# Reshaping a nanobody against HxsD

The starting design is a 124-residue nanobody modelled against the His-Xaa-Ser system protein HxsD from Gammaproteobacteria. It sits with its second binding loop, CDR2, along a target strand and against a neighbouring helix.

Target sequence: MTWPVTLKLDSAAYPLSVVQRAAYSLANTVAIQVGIETNQISLTAHPAEARLTLSPEQAHSLILQHLNDFALRDHINRETAGLREVLARAALAGCGVSQ

Starting nanobody: QVQLQESGGGLVQAGESLRLSCAASGGTFSSYAMGWFRQAPGKEREFVASISRRGVITYAMDFVKGRFTISRDNSKNTLYLQMNSLKPEDTAVYYCAASLSGEGGVLEDDYDYWGQGTQVTVSS

Folding the sequences together gives this model.
């Protein structure tokens, strides 16, 4: 594996917000450029300036780890959105705020 | 209170290059995500590119295809868009935008402050 590290992601499996958050979380370690296309998100990664000894294999593993972490967080957030909406509506109804 | 002013637009021939600048004043520029959008006549404003507070770059790859480069200079409170190999379909008003979140995004609603725009016209 050589630099740059590249990934092509199915945007249904990895929504753009997930990819951007993962990239943002790694910014001190890996410099990531994101490309959006119709059904695909591309990642192009180089070592961050201060991490010149990082191997492509290590970067690939870190990127996948962070992508999967943020994908799980996104899944949990969507799974619980209905409950949070019910709780927010109940709180607003108690306060008489916009219905 | 953030104010944004674009410059560097103009009339160019197809295949030529332009560099747009966006000068920011007010607030803390280094904490913002910055973005470029464009609006062609009769079309909705569309995302071009963004750069997060931490330097994560996103492009609308379907039309950019490596021709445009976004960058920022936090010491000058300035955002740039280098546009190479310009095509007539790149003709639009180009807008600079800033997001307080620092992460940015691709939707207009992700951005809190907007410039007035600079016209780019590419003749064939």
């Amino acid at each position: 594996m050589t630099w740059p590290v590249t990934l092509k992601l199915d945007s249904a499996a990895y929504p753009l917000s997930v990819v951007q958050r993962a990239a943002y979380s790694l910014a001190n370690t890996v410099a990531i450029q994101v490309g959006i296309e119709t059904n695909q998100i591309s990642l192009t990664a180089h070592p961050a300036e201060a991490r010149l000894t990082l191997s492509p294999e290590q970067a690939h593993s870190l990127i996948l780890q962070h992508l999967n972490d943020f994908a799980l967080r996104d899944h949990i957030n969507r799974e619980t959105a209905g409950l949070r909406e019910v709780l927010a509506r109940a709180a607003l109804a108690g306060c008489g705020v916009s219905q | 209170q953030v104010q944004l002013q674009e410059s560097g637009g103009g009339l160019v021939q197809a295949g030529e290059s332009l560099r747009l600048s966006c000068a920011a004043s007010g607030g803390t520029f280094s904490s913002y995500a910055m973005g470029w959008f464009r609006q062609a006549p009769g079309k909705e404003r569309e995302f071009v590119a963004s750069i997060s507070r931490r330097g994560v770059i996103t492009y609308a790859m379907d039309f950019v295809k490596g021709r445009f480069t976004i960058s920022r200079d936090n010491s000058k409170n300035t955002l740039y868009l280098q546009m190479n190999s310009l095509k007539p379909e790149d003709t639009a008003v180009y807008y600079c935008a800033a997001s307080l979140s620092g992460e940015g995004g691709v939707l207009e609603d992700d951005y809190d402050y907007w410039g007035q725009g600079t016209q780019v016209t590419v003749s064939s």

Residues are numbered sequentially along each chain, not by an antibody scheme. Binder I57, Y59 and M61 form backbone hydrogen bonds with target strand residues V34 and I36. Binder S52, R53, R54, V56 and E103 gather around Y24 on the target helix, while binder T58 bridges helix and strand. All structures and binding outcomes here are computed, and none has been checked by experiment.

## R53S + Y59S

With these two CDR2 swaps, the candidate is predicted to bind more tightly than the starting design. Serine 53 hydrogen-bonds to target Y24, as arginine did. Serine 59 gives up tyrosine's contact with target Q33 but keeps the backbone bonds to the strand.

Elsewhere, binder D62 gains a backbone bond to target I36 and packing against target T38, while binder V56 loses touch with target Y24. Neither swap can be credited alone, and both are carried forward.

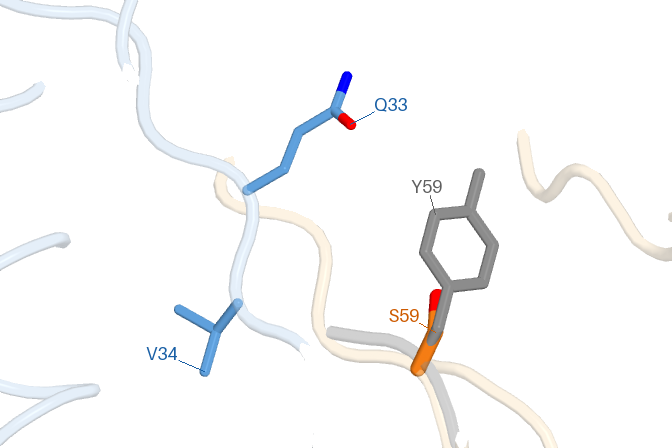
Y59S beside target Q33 and V34, with the old side chain in gray, the new one in orange and target residues in blue. In every panel, a dashed line is a polar contact in that particular model; only those that persist from model to model count as bonds in the text.

## S53G

Compared with the best design so far, S53G is predicted to bind far more weakly. Glycine has no hydroxyl, and the hydrogen bond to target Y24 disappears, as do binder D62's contacts with target T38. The missing bond and a more flexible loop may both contribute.

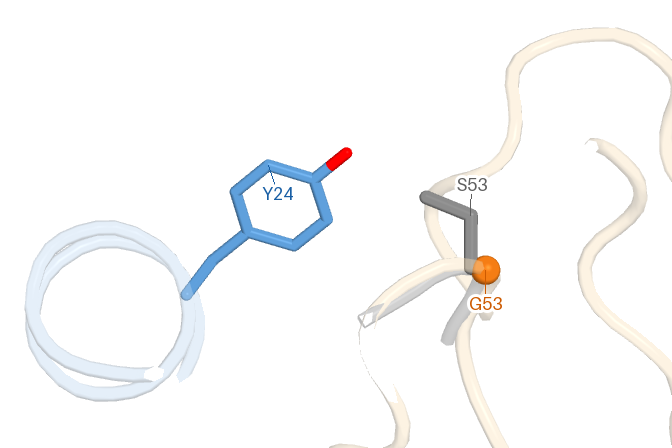
S53G beside target Y24.

## S53W + T58S

This pair is predicted to bind far more weakly. The candidate has no reliable placement on the target, so its contacts cannot be read. Tryptophan may crowd target Y24, while serine lacks the methyl group that probably helps threonine rest against target V34 and I36. Either swap could be responsible.

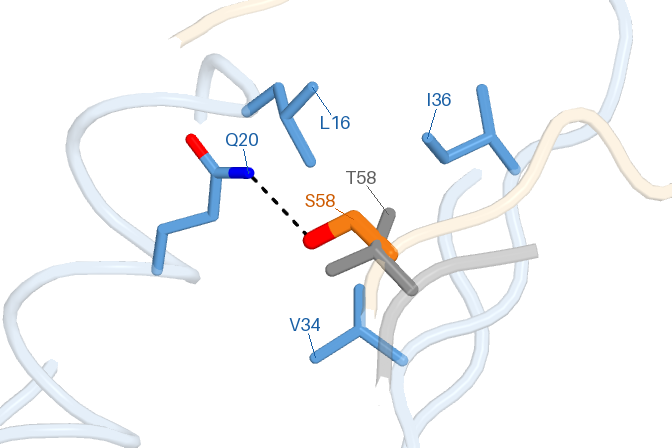
T58S among target L16, Q20, V34 and I36.

## S52I

Isoleucine at CDR2 position 52 gives a candidate predicted to bind much more weakly. The original serine lies against target Y24, and no dependable binding arrangement emerges after the swap. A larger, branched side chain may not fit beside the ring.

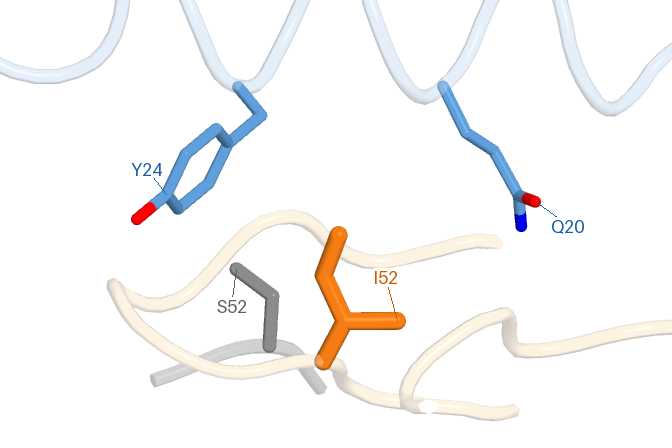
S52I near target Q20 and Y24.

## I57F

The I57F candidate is predicted to bind far more weakly, and its position on the target is uncertain. In the best design so far, this CDR2 residue pairs its backbone with target V34. Phenylalanine offers the same backbone groups, so the likely difficulty is accommodating its ring while keeping the chains aligned.

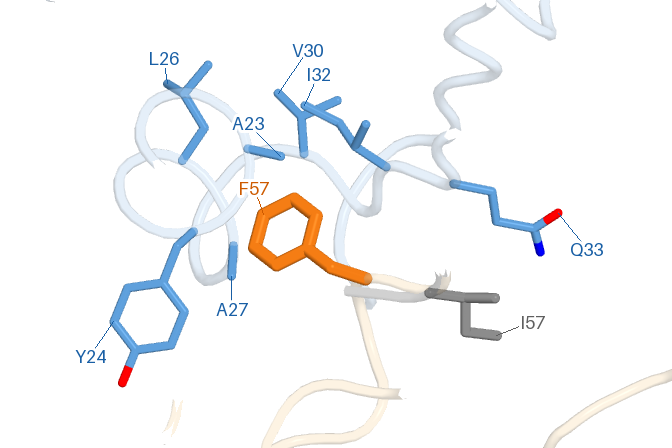
I57F laid onto the earlier design's pose, near target residues including A23, Y24, A27, I32 and Q33.

## R54K

Swapping R54 for lysine leaves predicted binding about the same. Both long side chains reach from CDR2 to lie against target Y24 and A27, but only arginine hydrogen-bonds to the backbone of Y24. That bond therefore seems to add little. With no clear gain, arginine stays.

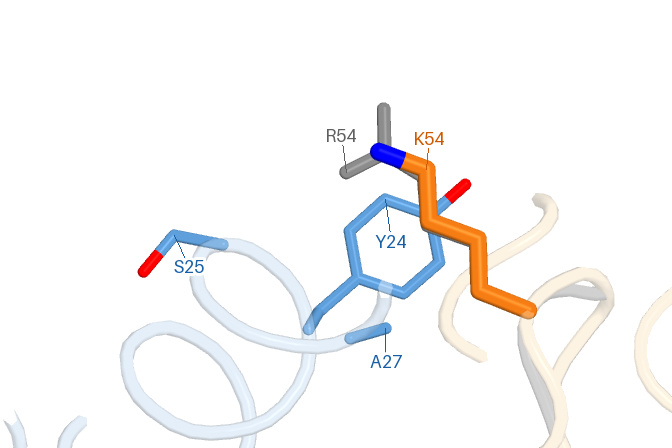
R54K beside target Y24, S25 and A27.

## S59L

With S59L, the nanobody is predicted to bind more tightly. Leucine keeps the backbone bonds to target V34 and I36 and restores the packing against target Q33 that the starting tyrosine provided. Binder I57 also gains a backbone bond to target I32.

Although glutamine has a polar tip, its carbon stem can support a nonpolar neighbour, which may steady the paired strands. L59 joins S53 in the best design so far.

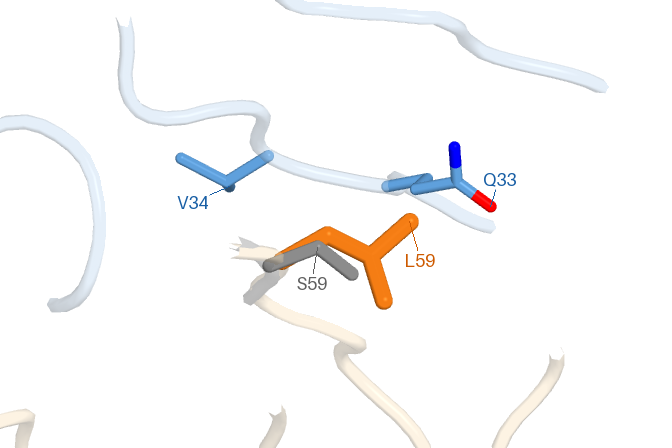
S59L beside target Q33 and V34.

## T58D

Aspartate at position 58 yields a candidate predicted to bind far more weakly. Threonine hydrogen-bonds to target Q20 and touches target V34 and I36, whereas the variant cannot be placed with confidence. Burying a negative charge against those nonpolar side chains is probably costly, because the charge must shed its surrounding water.

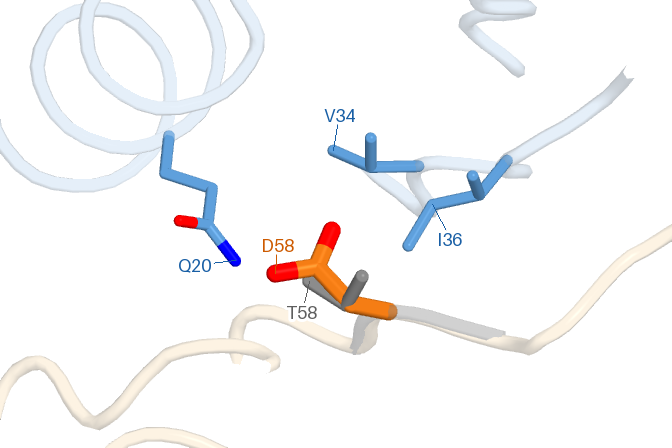
T58D laid onto the earlier design's pose, with target Q20, V34 and I36.

## T58E + E103D

Carrying both swaps, the nanobody is predicted to bind much more weakly, and no trustworthy complex results. Glutamate would bring charge to the nonpolar patch that threonine covers. In CDR3, E103D shortens a side chain that rests on target Y24. The T58D result casts suspicion on position 58, but this pair does not separate the effects.

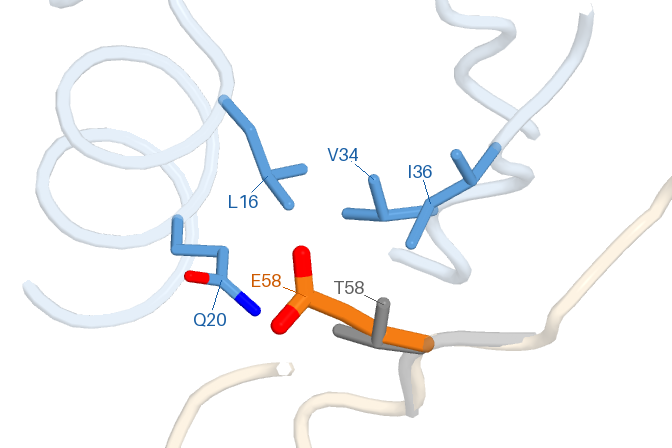
T58E laid onto the earlier design's pose, with target L16, Q20, V34 and I36.

## L59P

The L59P candidate is predicted to bind far more weakly. Leucine touches target Q33 and bonds through its backbone to target V34 and I36. Proline lacks the amide hydrogen needed for full strand pairing and restricts backbone shape, which plausibly explains why the model finds no convincing fit.

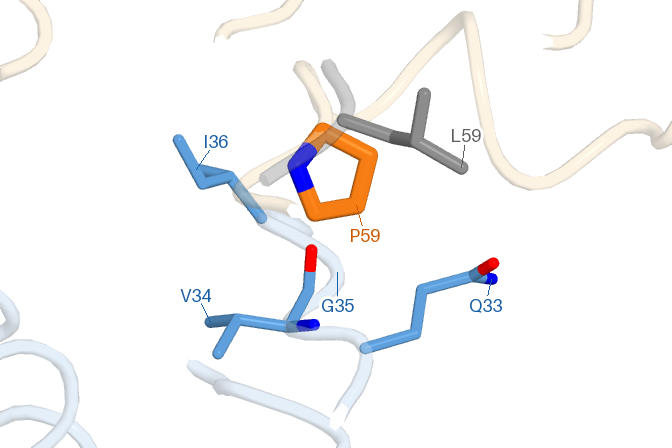
L59P laid onto the earlier design's pose, along target Q33, V34, G35 and I36.

## R54K alongside L59

Now made with L59 in place, R54K is again predicted to bind about as tightly as the best design so far. Lysine preserves the packing against target Y24 and A27 and drops the hydrogen bond, supporting the view that this bond is dispensable. R54 is retained.

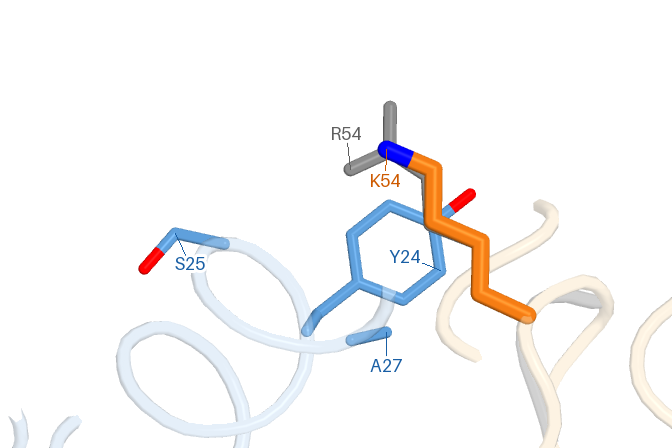
R54K near target Y24, S25 and A27.

## S52R

With arginine at position 52, the candidate is predicted to bind much more weakly. Serine's contact with target Y24 gives way to an uncertain overall placement. Since nonpolar isoleucine and charged arginine fare alike, their shared bulk is the simplest explanation.

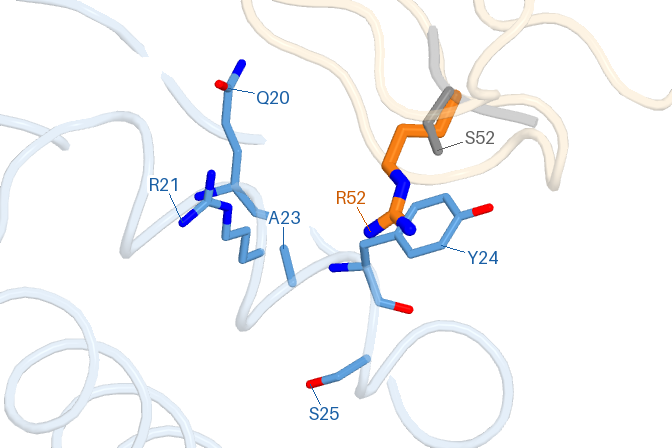
S52R laid onto the earlier design's pose, with target Q20, R21, A23, Y24 and S25.

## R54Y

The R54Y candidate is predicted to bind far more weakly. Tyrosine still touches target Y24 but loses arginine's hydrogen bond and its contact with target A27. The losses spread: binder S52 and S53 disengage from target Y24, and framework residue F47 leaves target I36. A rigid ring may shift the loop where flexible arginine or lysine can adapt.

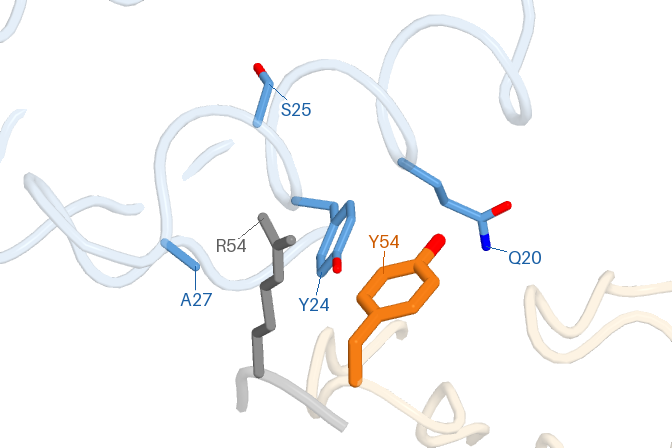
R54Y beside target Q20, Y24, S25 and A27.

## T58F

Phenylalanine at position 58 gives a candidate predicted to bind more tightly. The ring trades threonine's hydrogen bond to target Q20 for packing against that residue, keeps contact with target V34 and I36, and reaches target L16. Target Q20 also gains a hydrogen bond from the backbone of binder G104.

The space between helix and strand thus appears to suit nonpolar bulk, consistent with the earlier result for aspartate. F58 is carried forward.

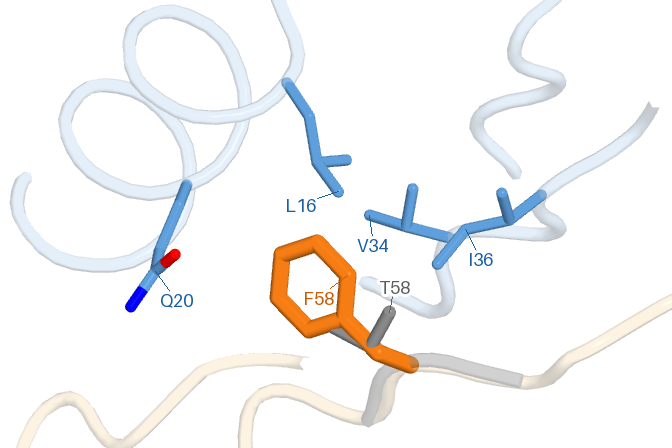
T58F among target L16, Q20, V34 and I36.

## R54Y alongside F58

Repeated with F58 present, R54Y is predicted to bind more weakly than the best design so far. Tyrosine now touches both target Y24 and A27, though it still lacks arginine's hydrogen bond. Binder S52 and S53 again lose their contacts with target Y24. Because lysine forgoes the same bond without penalty, disturbance of these neighbours is the likelier cause.

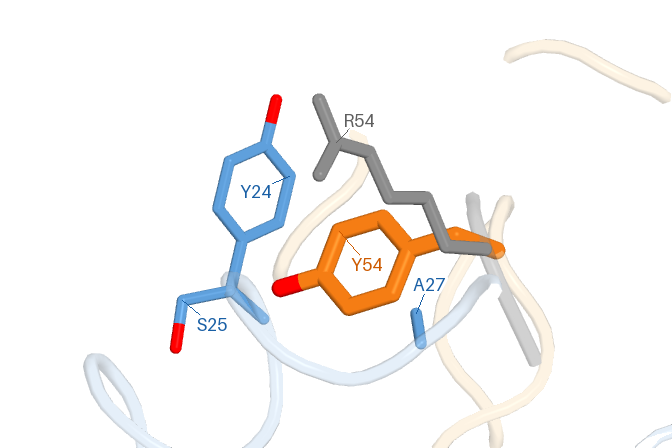
R54Y near target Y24, S25 and A27.

## L59I

Predicted binding is essentially unchanged by L59I. Like leucine, isoleucine lies against target Q33 and maintains the backbone bonds to target V34 and I36. This site seems to accept either branching pattern, and leucine stays.

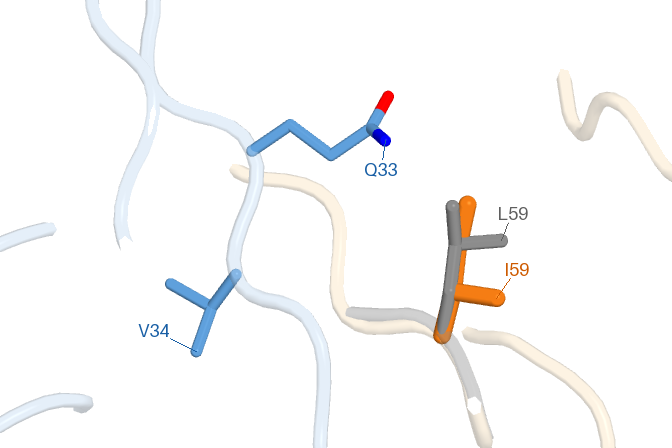
L59I beside target Q33 and V34.

## The final design: R53S + T58F + Y59L

The best design overall carries three CDR2 swaps, with position 59 reaching leucine by way of serine. It is predicted to bind far more tightly than the starting design, and its interface is modelled with confidence.

Final nanobody: QVQLQESGGGLVQAGESLRLSCAASGGTFSSYAMGWFRQAPGKEREFVASISSRGVIFLAMDFVKGRFTISRDNSKNTLYLQMNSLKPEDTAVYYCAASLSGEGGVLEDDYDYWGQGTQVTVSS

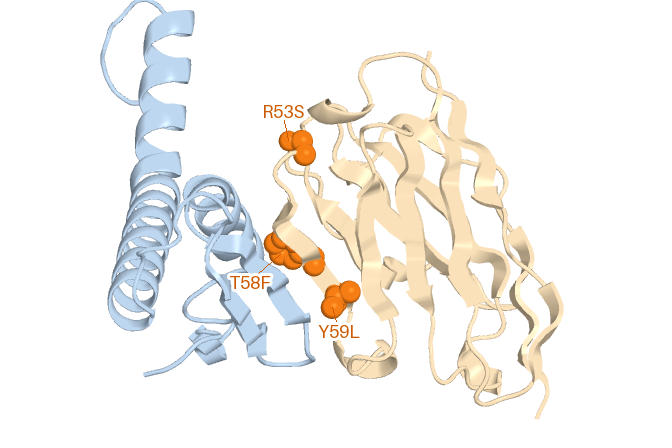
The whole final complex, with the target in pale blue, the binder in pale orange and side chains that differ from the start as orange spheres.

## What HxsD wants from a binder

The predictions favor backbone pairing between binder positions 57, 59 and 61 and target I32, V34 and I36, with isoleucine at 57 and leucine or isoleucine at 59. They also favor phenylalanine at binder position 58, covering target L16, Q20, V34 and I36. Around target Y24, the preferred binder residues are a small serine at 52, a hydrogen-bonding side chain such as serine at 53, and a long, flexible arginine or lysine at 54.

In the binder, the predictions argue against bulk at 52, glycine at 53, tyrosine at 54, phenylalanine at 57, negative charge at 58 and proline at 59.